Engineer: The target is the transition state regulatory protein AbrB.

Target sequence: MKATGIVRKIDNLGRFVLPIEIRRAQGLTDGDLIDISRRGDTVVLRKEKSIGIARKMDHLGRVVIPMELRRLLEIKEGDPVEVFAHKNEIILRKYKVSYACAVTGEINYDNISLAGGKVILSPKALKNIAKEIKQLGLPV

Starting minibinder: PPNVLEVTVDNKTFWGNAYRFNGKSVLEILADDGRLMLYADLETGKIELRDKKYDKLSKKQKKEIKKMAQELSKRLDGKPIIFKDD

This is the structural model for those sequences.
């Protein structure tokens, strides 16, 4: 499952907007029924009927995440969710801000955690900051 | 989030997300209600979809959306977004 960089927020009715590129790749159109289920700490969406709760995608590409799933996963209004696609599945995970690079905002596996986890930097941002620190002449 | 910006102008909020999917780098600008206002290809800077309601936004709102779009493209090493003169 590849990182996409796709982030959506949940609105006051528990809806999120499916990214247009994912809708195109999976042939989703207005009014399609979306099967929605839980898989561990994620929400899984499928076009085909399966084990989940069916919800219609509206004309803006919005789908309601069932309240029970939002409650179980602690997803609240305004919370960012990261969106992944794999084969015929769309996978939502609550976005963990603590893993985003403080400079670039990127979320990558190779981000570096500093200051007891309070500062997260991409390798590129770390390299640039190290250069700046060296230029300041601080004792290290 | 790194590839996301949010701006509020005159009590309307806009969500920008630049992302890569299936080898394509794109930018989406969404309104509060989830309406896709702008959709752009970051390799060319070309706006491929523009909602009619974008054209009805104020000059101030458009200015801030344009700034957000250019910043998000820059963050993904994309081309400057091409806005036709109003």
């Amino acid at each position: 499952m590849k990182a996409t960089g796709i982030v959506r927020k949940i609105d006051n009715l528990g809806r999120f907007v499916l990214p247009i590129e994912i809708r195109r790749a999976q042939g989703l159109t207005d009014g399609d029924l979306i099967d929605i289920s839980r898989r561990g700490d994620t929400v899984v969406l499928r076009k085909e009927k399966s084990i989940g709760i069916a919800r219609k995608m509206d004309h803006l590409g919005r789908v309601v995440i069932p309240m029970e799933l939002r409650r179980l996963l602690e997803i609240k209004e305004g919370d960012p969710v990261e969106v992944f696609a794999h084969k015929n599945e769309i996978i939502l995970r609550k976005y963990k801000v603590s893993y985003a690079c403080a400079v670039t905002g990127e979320i990558n596996y190779d981000n570096i955690s500093l200051a007891g986890g309070k500062v997260i930097l991409s390798p590129k941002a770390l390299k640039n900051i190290a250069k700046e620190i060296k230029q300041l002449g601080l004792p290290v | 989030p790194p590839n996301v910006l949010e701006v509020t102008v005159d009590n309307k909020t806009f969500w920008g997300n630049a992302y890569r999917f299936n080898g394509k780098s794109v930018l989406e600008i969404l309104a509060d209600d989830g309406r896709l206002m702008l959709y752009a290809d970051l390799e060319t800077g070309k706006i491929e979809l523009r909602d009619k309601k974008y054209d009805k936004l104020s000059k101030k709102q458009k200015k801030e959306i344009k700034k957000m779009a250019q910043e998000l493209s820059k963050r993904l090493d994309g081309k400057p977004i091409i806005f036709k003169d109003d």

All structures and outcomes here come from model predictions, not from experiments.

The first trial is V7I+A31S+D32S+G34N. Of these binder residues only Gly34 reaches the target, grazing its Val17 and Leu60. What happens?

Analyst: The variant is superior by the score and becomes the template. Asn34, on strand 4, hydrogen-bonds to the backbone of target Lys9 and Arg15 and packs against Val17 and Arg62, while binder Ser32 brushes target Asp11. The amide probably supplies an anchor that glycine cannot, though four changes share the credit.

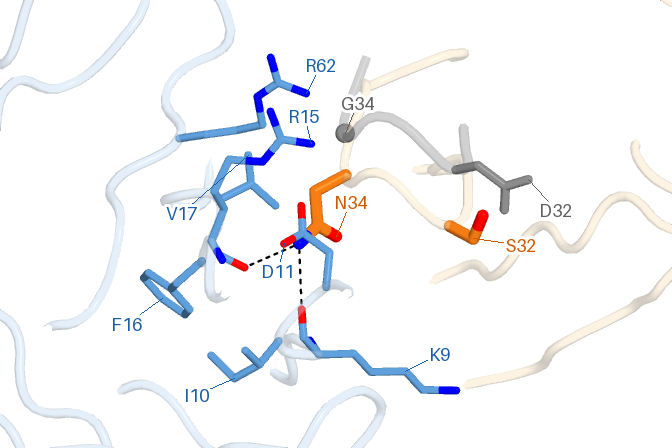
G34N and D32S are shown near target Lys9, Asp11, Arg15 and Val17, with old side chains gray, new ones orange and target residues blue. These views use one predicted model apiece and draw its polar contacts as dashes; the text goes by what most predictions agree on, which may be fewer bonds.

Engineer: What about P1S+A18V+R20A+L49M? Binder Pro1 rests on target Val7 and Tyr95; the others make only glancing contacts.

Analyst: It is far inferior by the score, so the template stays. Met49 packs on target Ile20, but Ser1 only grazes target Tyr95, and binder Tyr39 loses its hydrogen bond to target Arg24. Losing proline's nonpolar ring may contribute.

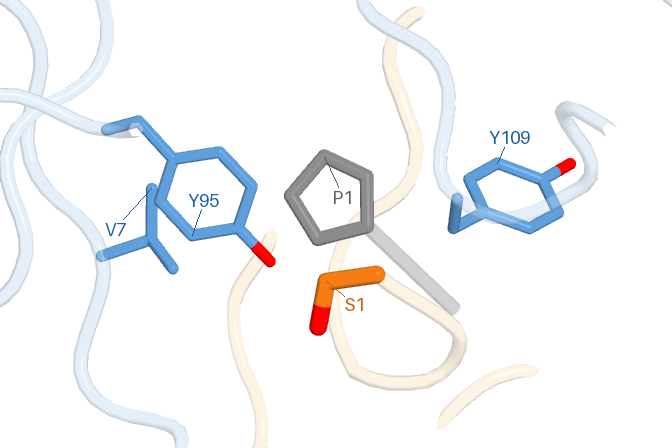
P1S is shown beside target Val7, Tyr95 and Tyr109.

Engineer: Next is N17L+L30K+Y39F+L49I. Binder Asn17 hydrogen-bonds to target Gly5, Val7 and Arg8, and Tyr39 to target Glu21 and Arg24. Binder Leu30 packs on target Val17, and Leu49 lies at the margin.

Analyst: By the score this is far inferior, with no reliable pose. Leucine and phenylalanine cannot make those side-chain hydrogen bonds, and lysine brings charge to a nonpolar contact. Any of these could be responsible.

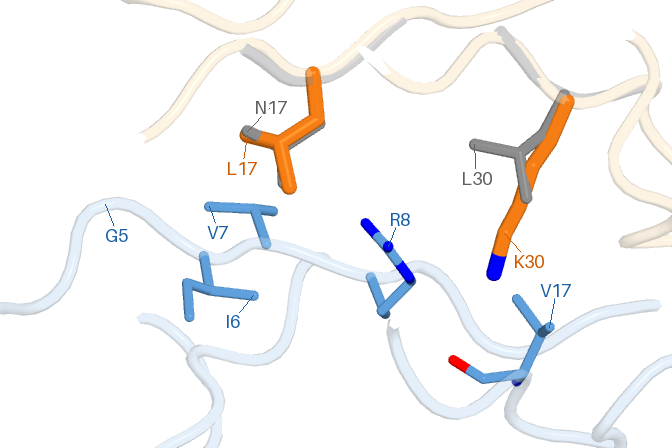
N17L and L30K are overlaid on the earlier pose, near target Gly5, Val7, Arg8 and Val17.

Engineer: And K12E+E71K? Neither binder residue, on strand 2 and helix 2, touches the target steadily.

Analyst: This pair is superior by the score and is carried forward. Lys71 just reaches target Tyr109, and the binder's N-terminus rearranges: Pro1 trades target Val7 and Tyr95 for Tyr99, Pro2 gains Tyr95, and Val4 gains Ile107. The changed residues' own contacts don't explain the improvement.

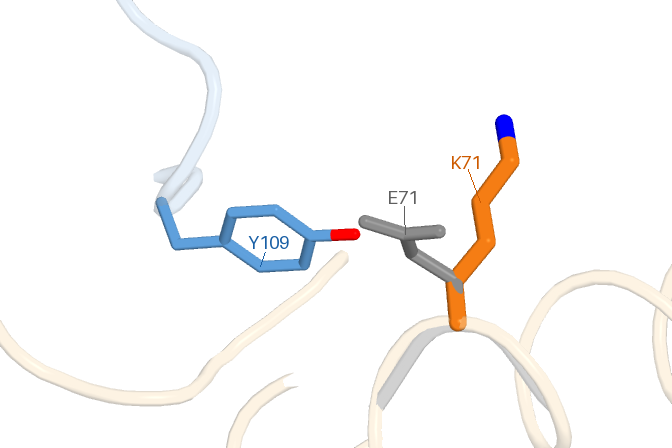
E71K is shown by target Tyr109, with the old binder overlaid on the new pose.

Engineer: How does W15F+V26A+R75Q+L76M fare? Binder Trp15 packs on target Val7 and Lys9 and hydrogen-bonds to the Val7 backbone. Binder Val26 touches target Glu21, Arg75 touches target Tyr109, and Leu76 has no steady contact.

Analyst: Superior by the score, it becomes the template. Phe15 keeps the packing without the hydrogen bond, Gln75 still meets target Tyr109, and Ala26 only grazes target Glu21. Binder Tyr19 and Lys24 gain contacts with that glutamate, and binder Arg20 pairs backbones with target Thr4. Smaller side chains may let the sheet settle closer.

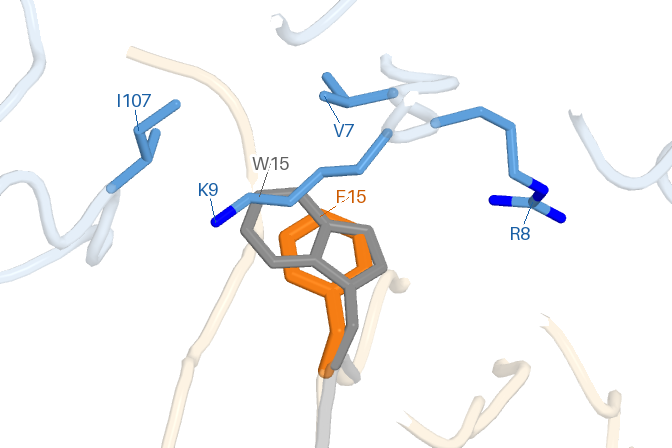
W15F is shown against target Val7, Arg8 and Lys9.

Engineer: Consider L5W+E6M+Y19V+F21R. Binder Leu5 packs on target Asn108 and Tyr109, and Glu6 forms a salt bridge with target Lys9. Binder Tyr19 covers target Gly5, Ile6, Pro19 and Glu21, while Phe21 lies on target Glu21, Ile22, Ala25 and Ala85.

Analyst: The result is far inferior by the score, and the complex cannot be placed with confidence. Removing a salt bridge and two aromatic rings, with arginine now facing a largely nonpolar patch, is plausibly too much at once.

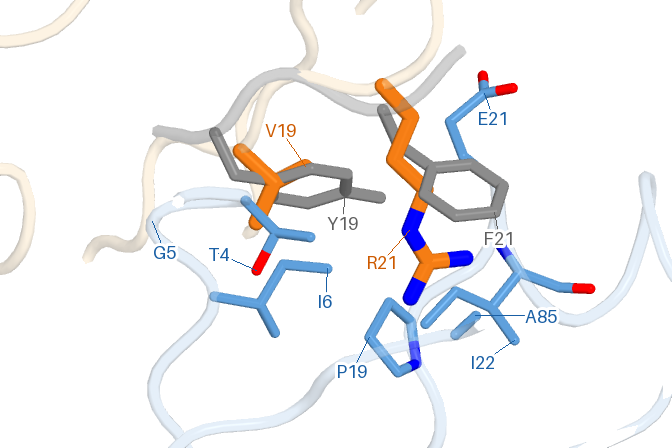
F21R and Y19V are overlaid on the earlier pose, near target Ile6, Pro19, Glu21 and Ile22.

Engineer: What of R20T+F21K+K24Y+Q75Y? Binder Arg20 pairs with target Thr4, Phe21 covers the Ile22 patch, Lys24 forms a salt bridge with target Glu21, and Gln75 touches target Tyr109.

Analyst: That comes out far inferior by the score. The pose shifts, with Thr20, Lys21 and Tyr75 meeting the target's N-terminal residues. Tyr24 packs on target Glu21 and Ile22 but cannot form the salt bridge. The new contacts apparently fail to replace the old arrangement.

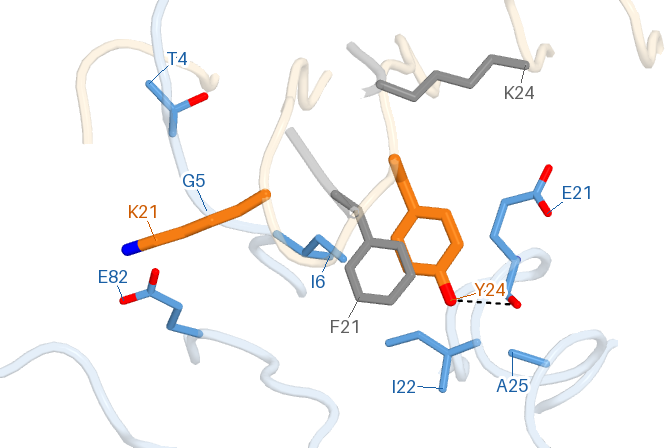
F21K and K24Y are shown near target Thr4, Glu21 and Ile22, with the old binder overlaid on the new pose.

Engineer: Then P1M+N34G+I47V+Q75R? Binder Pro1 touches target Tyr99, Asn34 bonds to the backbone of target Lys9 and Arg15, and Gln75 touches target Tyr109. Binder Ile47 has no steady contact.

Analyst: The score rates it far inferior. Met1 adds contacts with target Tyr109 and Asn111, and Arg75 keeps Tyr109, but Gly34 loses the hydrogen bonds. Together with the first trial, this suggests that position 34 benefits from a side chain.

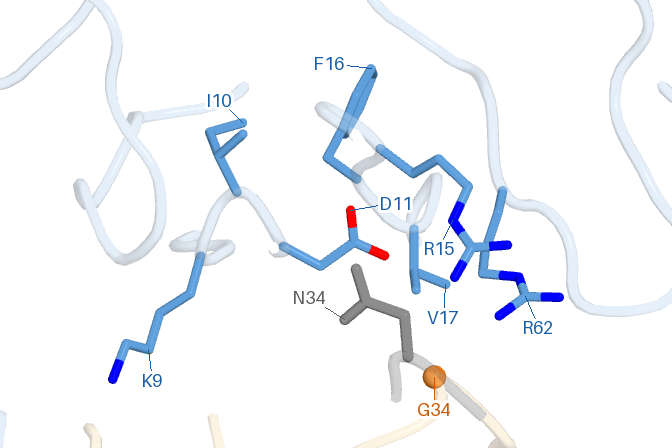
N34G is shown beside target Lys9, Arg15 and Val17.

Engineer: Now L5I+F21A+N34L+Q75N. Binder Leu5 and Gln75 both touch target Tyr109, Phe21 covers the Ile22 patch, and Asn34 holds the target backbone.

Analyst: It is about level by the score, so the template stands. Ile5 and Asn75 lose steady contact, and Ala21 only skims its patch. Leu34, however, packs on target Asp11, Arg15 and Arg62, and binder Asn22 gains a hydrogen bond to target Glu21. These gains may offset the losses, so neither Phe21 nor Asn34 seems indispensable.

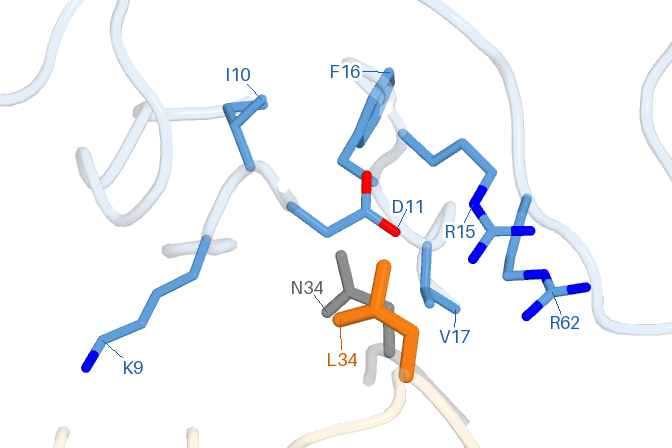
N34L is shown among target Asp11, Arg15 and Arg62.

Engineer: How about F21M+K24R+N34M+D51L? Binder Phe21 and Lys24 both meet target Glu21, Asn34 bonds to target Lys9 and Arg15, and Asp51 grazes target Leu60.

Analyst: This one is far inferior by the score and yields no dependable pose. Since alanine at 21 and leucine at 34 are tolerated together, losing the original side chains is an incomplete explanation. The longer replacements may fit poorly, or the binder's loop may need Asp51.

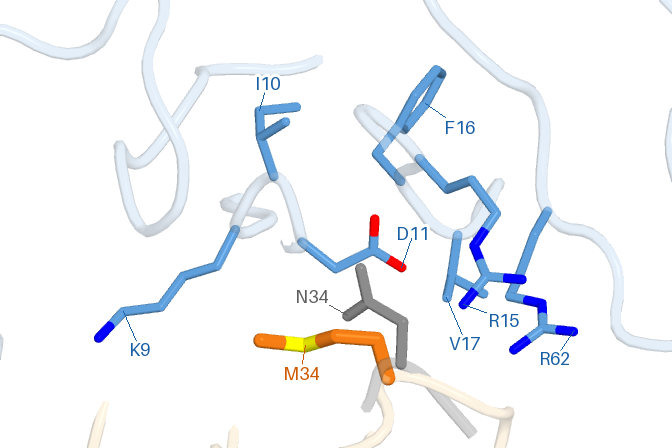
N34M is overlaid on the earlier pose, near target Lys9, Arg15, Val17 and Arg62.

Engineer: Take P1A+L5A+L36K+Y39W. Binder Pro1 and Leu5 touch target Tyr99 and Tyr109 respectively. On strand 4, Leu36 packs on target Val17 and Ile20, while Tyr39 packs on Ile20 and hydrogen-bonds to target Glu21 and Arg24.

Analyst: By the score it is far inferior, and the placement is uncertain. Lysine probably suits the nonpolar Val17 and Ile20 surface badly, and tryptophan is bulkier than tyrosine and lacks its hydroxyl.

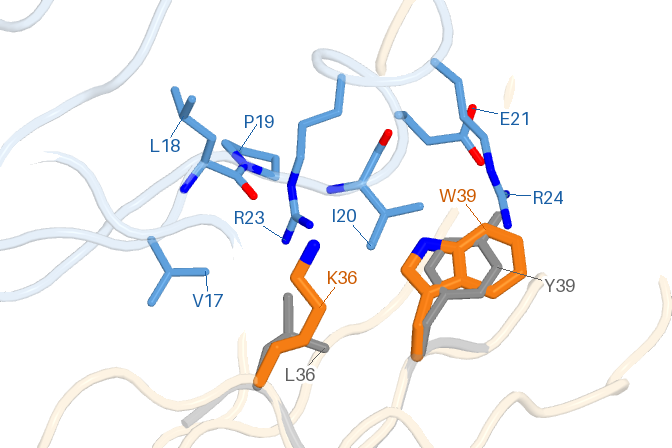
L36K and Y39W are overlaid on the earlier pose, near target Val17, Ile20, Glu21 and Arg24.

Engineer: And L5Y+E6H+N17W+E28D? Binder Leu5 and Glu6 meet target Asn108, and Asn17 bonds to target Gly5, Val7 and Arg8. Binder Glu6 and Glu28 form salt bridges with target Lys9 and Arg8 respectively.

Analyst: The variant proves far inferior by the score. Asp28 keeps its salt bridge but stops packing on target Pro19 and Ile20. Tyr5 and His6 lose steady contact, and Trp17 lies on target Val7 and Arg8 without hydrogen bonds. Bulk seems a poor substitute for matched polar groups here.

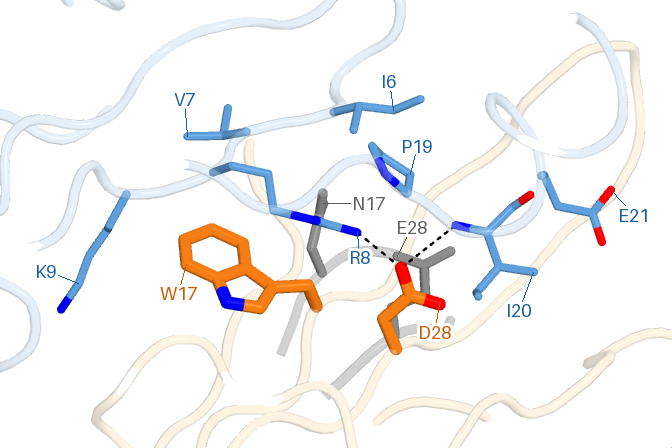
N17W and E28D are shown near target Val7, Arg8, Pro19 and Ile20.

Engineer: What does P1F+Y19M do? Binder Pro1 touches target Tyr99, and Tyr19 spans target Gly5, Ile6, Pro19 and Glu21, hydrogen-bonding to the Glu21 backbone.

Analyst: It scores as far inferior. Phe1 finds no steady partner, Met19 retains only target Ile6, and binder Pro2 leaves target Val7 and Tyr95. Tyrosine's broad ring and hydrogen bond likely matter, although the N-terminal change could also be costly.

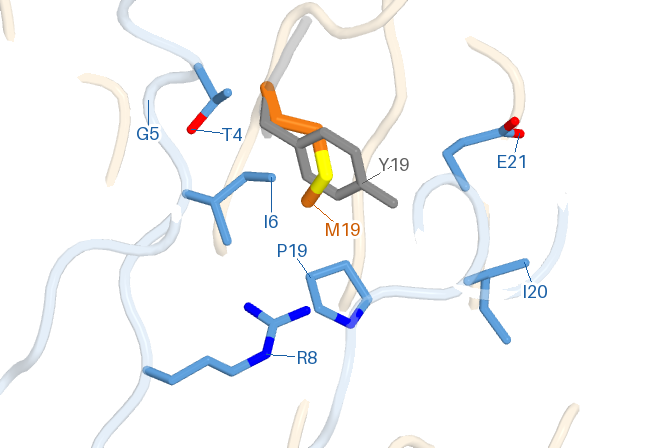
Y19M is shown beside target Gly5, Ile6, Pro19 and Glu21.

Engineer: Next comes P1Y+L5N+F21G+L36Q. Binder Pro1 packs on target Tyr99, Leu5 on Asn108 and Tyr109, Phe21 on the Ile22 patch, and Leu36 on Val17 and Ile20.

Analyst: No trustworthy pose emerges, and it is far inferior by the score. Polar amides replace two packing leucines, and glycine may loosen strand 2 in a way that alanine does not.

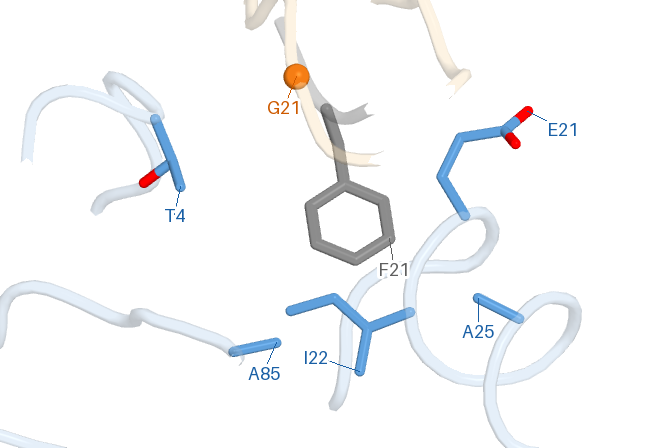
F21G is overlaid on the earlier pose, near target Glu21, Ile22, Ala25 and Ala85.

Engineer: What about P2R+V4L+F15Q+R35K? Binder Pro2, Val4 and Phe15 all pack on target Val7, and Val4 also meets target Ile107 and the Tyr109 backbone. Binder Arg35 rests on target Leu60.

Analyst: The score puts it far inferior to the template. Lys35 keeps its packing, but Arg2 has no steady contact, Leu4 retains only target Val7, and Gln15 merely brushes the target. Dismantling the nonpolar cluster around that valine is the likely cost.

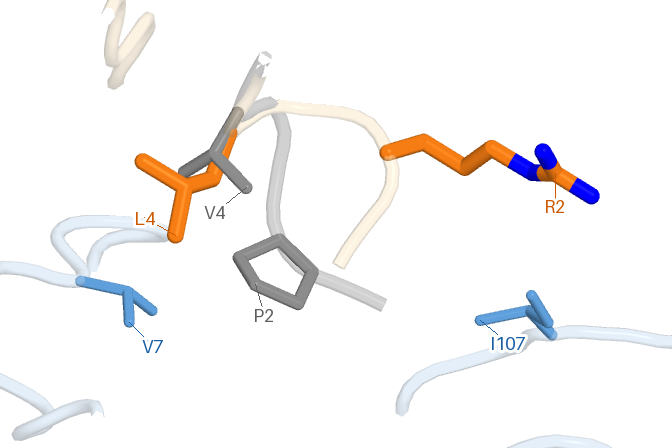
P2R and V4L are shown near target Val7 and Ile107, with the old binder overlaid on the new pose.

Engineer: And L5Y+N17H+E48K+R50A? Binder Leu5 packs on target Asn108 and Tyr109, and Asn17 bonds to target Gly5, Val7 and Arg8. Binder Glu48 forms a salt bridge with target Arg24, while Arg50 sits near the like charges of target Arg23 and Arg24.

Analyst: It is far inferior by the score, without a credible pose. Ala50 should ease repulsion, but Lys48 would turn an attraction into another repulsion, and histidine may not reproduce asparagine's hydrogen bonds.

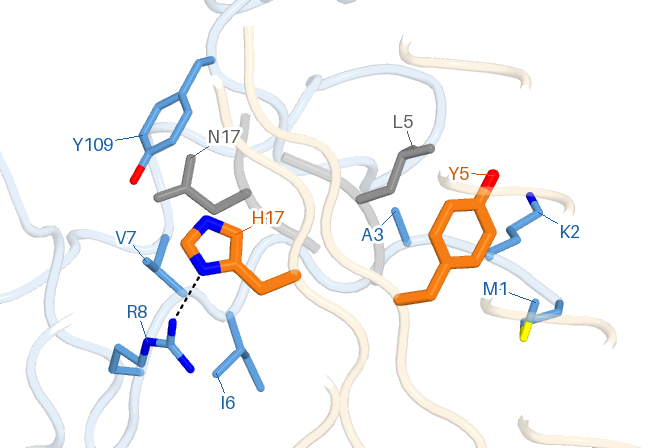
N17H and L5Y are shown near target Val7, Arg8 and Tyr109.

Engineer: Which design is best overall?

Analyst: The template from the fifth trial, carrying V7I+K12E+W15F+V26A+A31S+D32S+G34N+E71K+R75Q+L76M. It is far superior to the start by the score, and its interface is predicted with confidence.

Final sequence: PPNVLEITVDNETFFGNAYRFNGKSALEILSSDNRLMLYADLETGKIELRDKKYDKLSKKQKKEIKKMAQKLSKQMDGKPIIFKDD

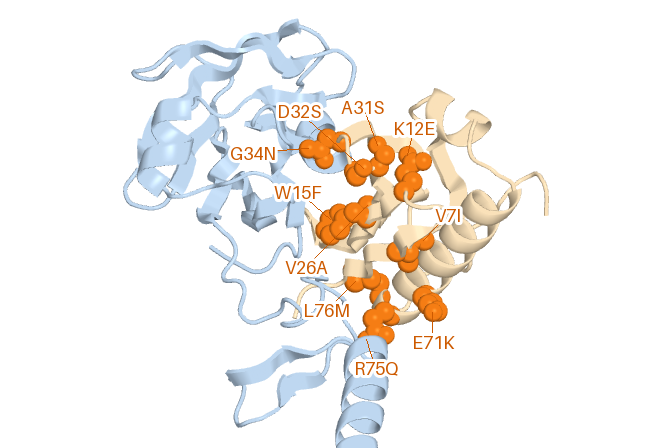
The final complex has the target pale blue, the binder pale orange, and side chains that differ from the start as orange spheres.

Engineer: So what does this target want from a binder?

Analyst: Every trial combines changes, so single-position preferences are inferences. The predictions favor nonpolar packing on two patches: binder Pro2, Val4 and Phe15 around target Val7, and binder Leu30, Leu36 and Tyr39 across target Val17 and Ile20.

They also favor precise hydrogen bonding, with binder Asn17 against the target's Gly5 to Arg8 stretch and binder Tyr19 and Tyr39 reaching target Glu21. Charges are best kept complementary: binder Glu6, Glu28 and Glu48 face target Lys9, Arg8 and Arg24, and binder Lys24 faces target Glu21.

Binder position 34 appears to suit asparagine or leucine over glycine, and position 21 can accept alanine in at least one combination. The predictions discourage charged or polar residues on the nonpolar patches, bulkier groups at 17, and replacing Pro1 or either interface tyrosine.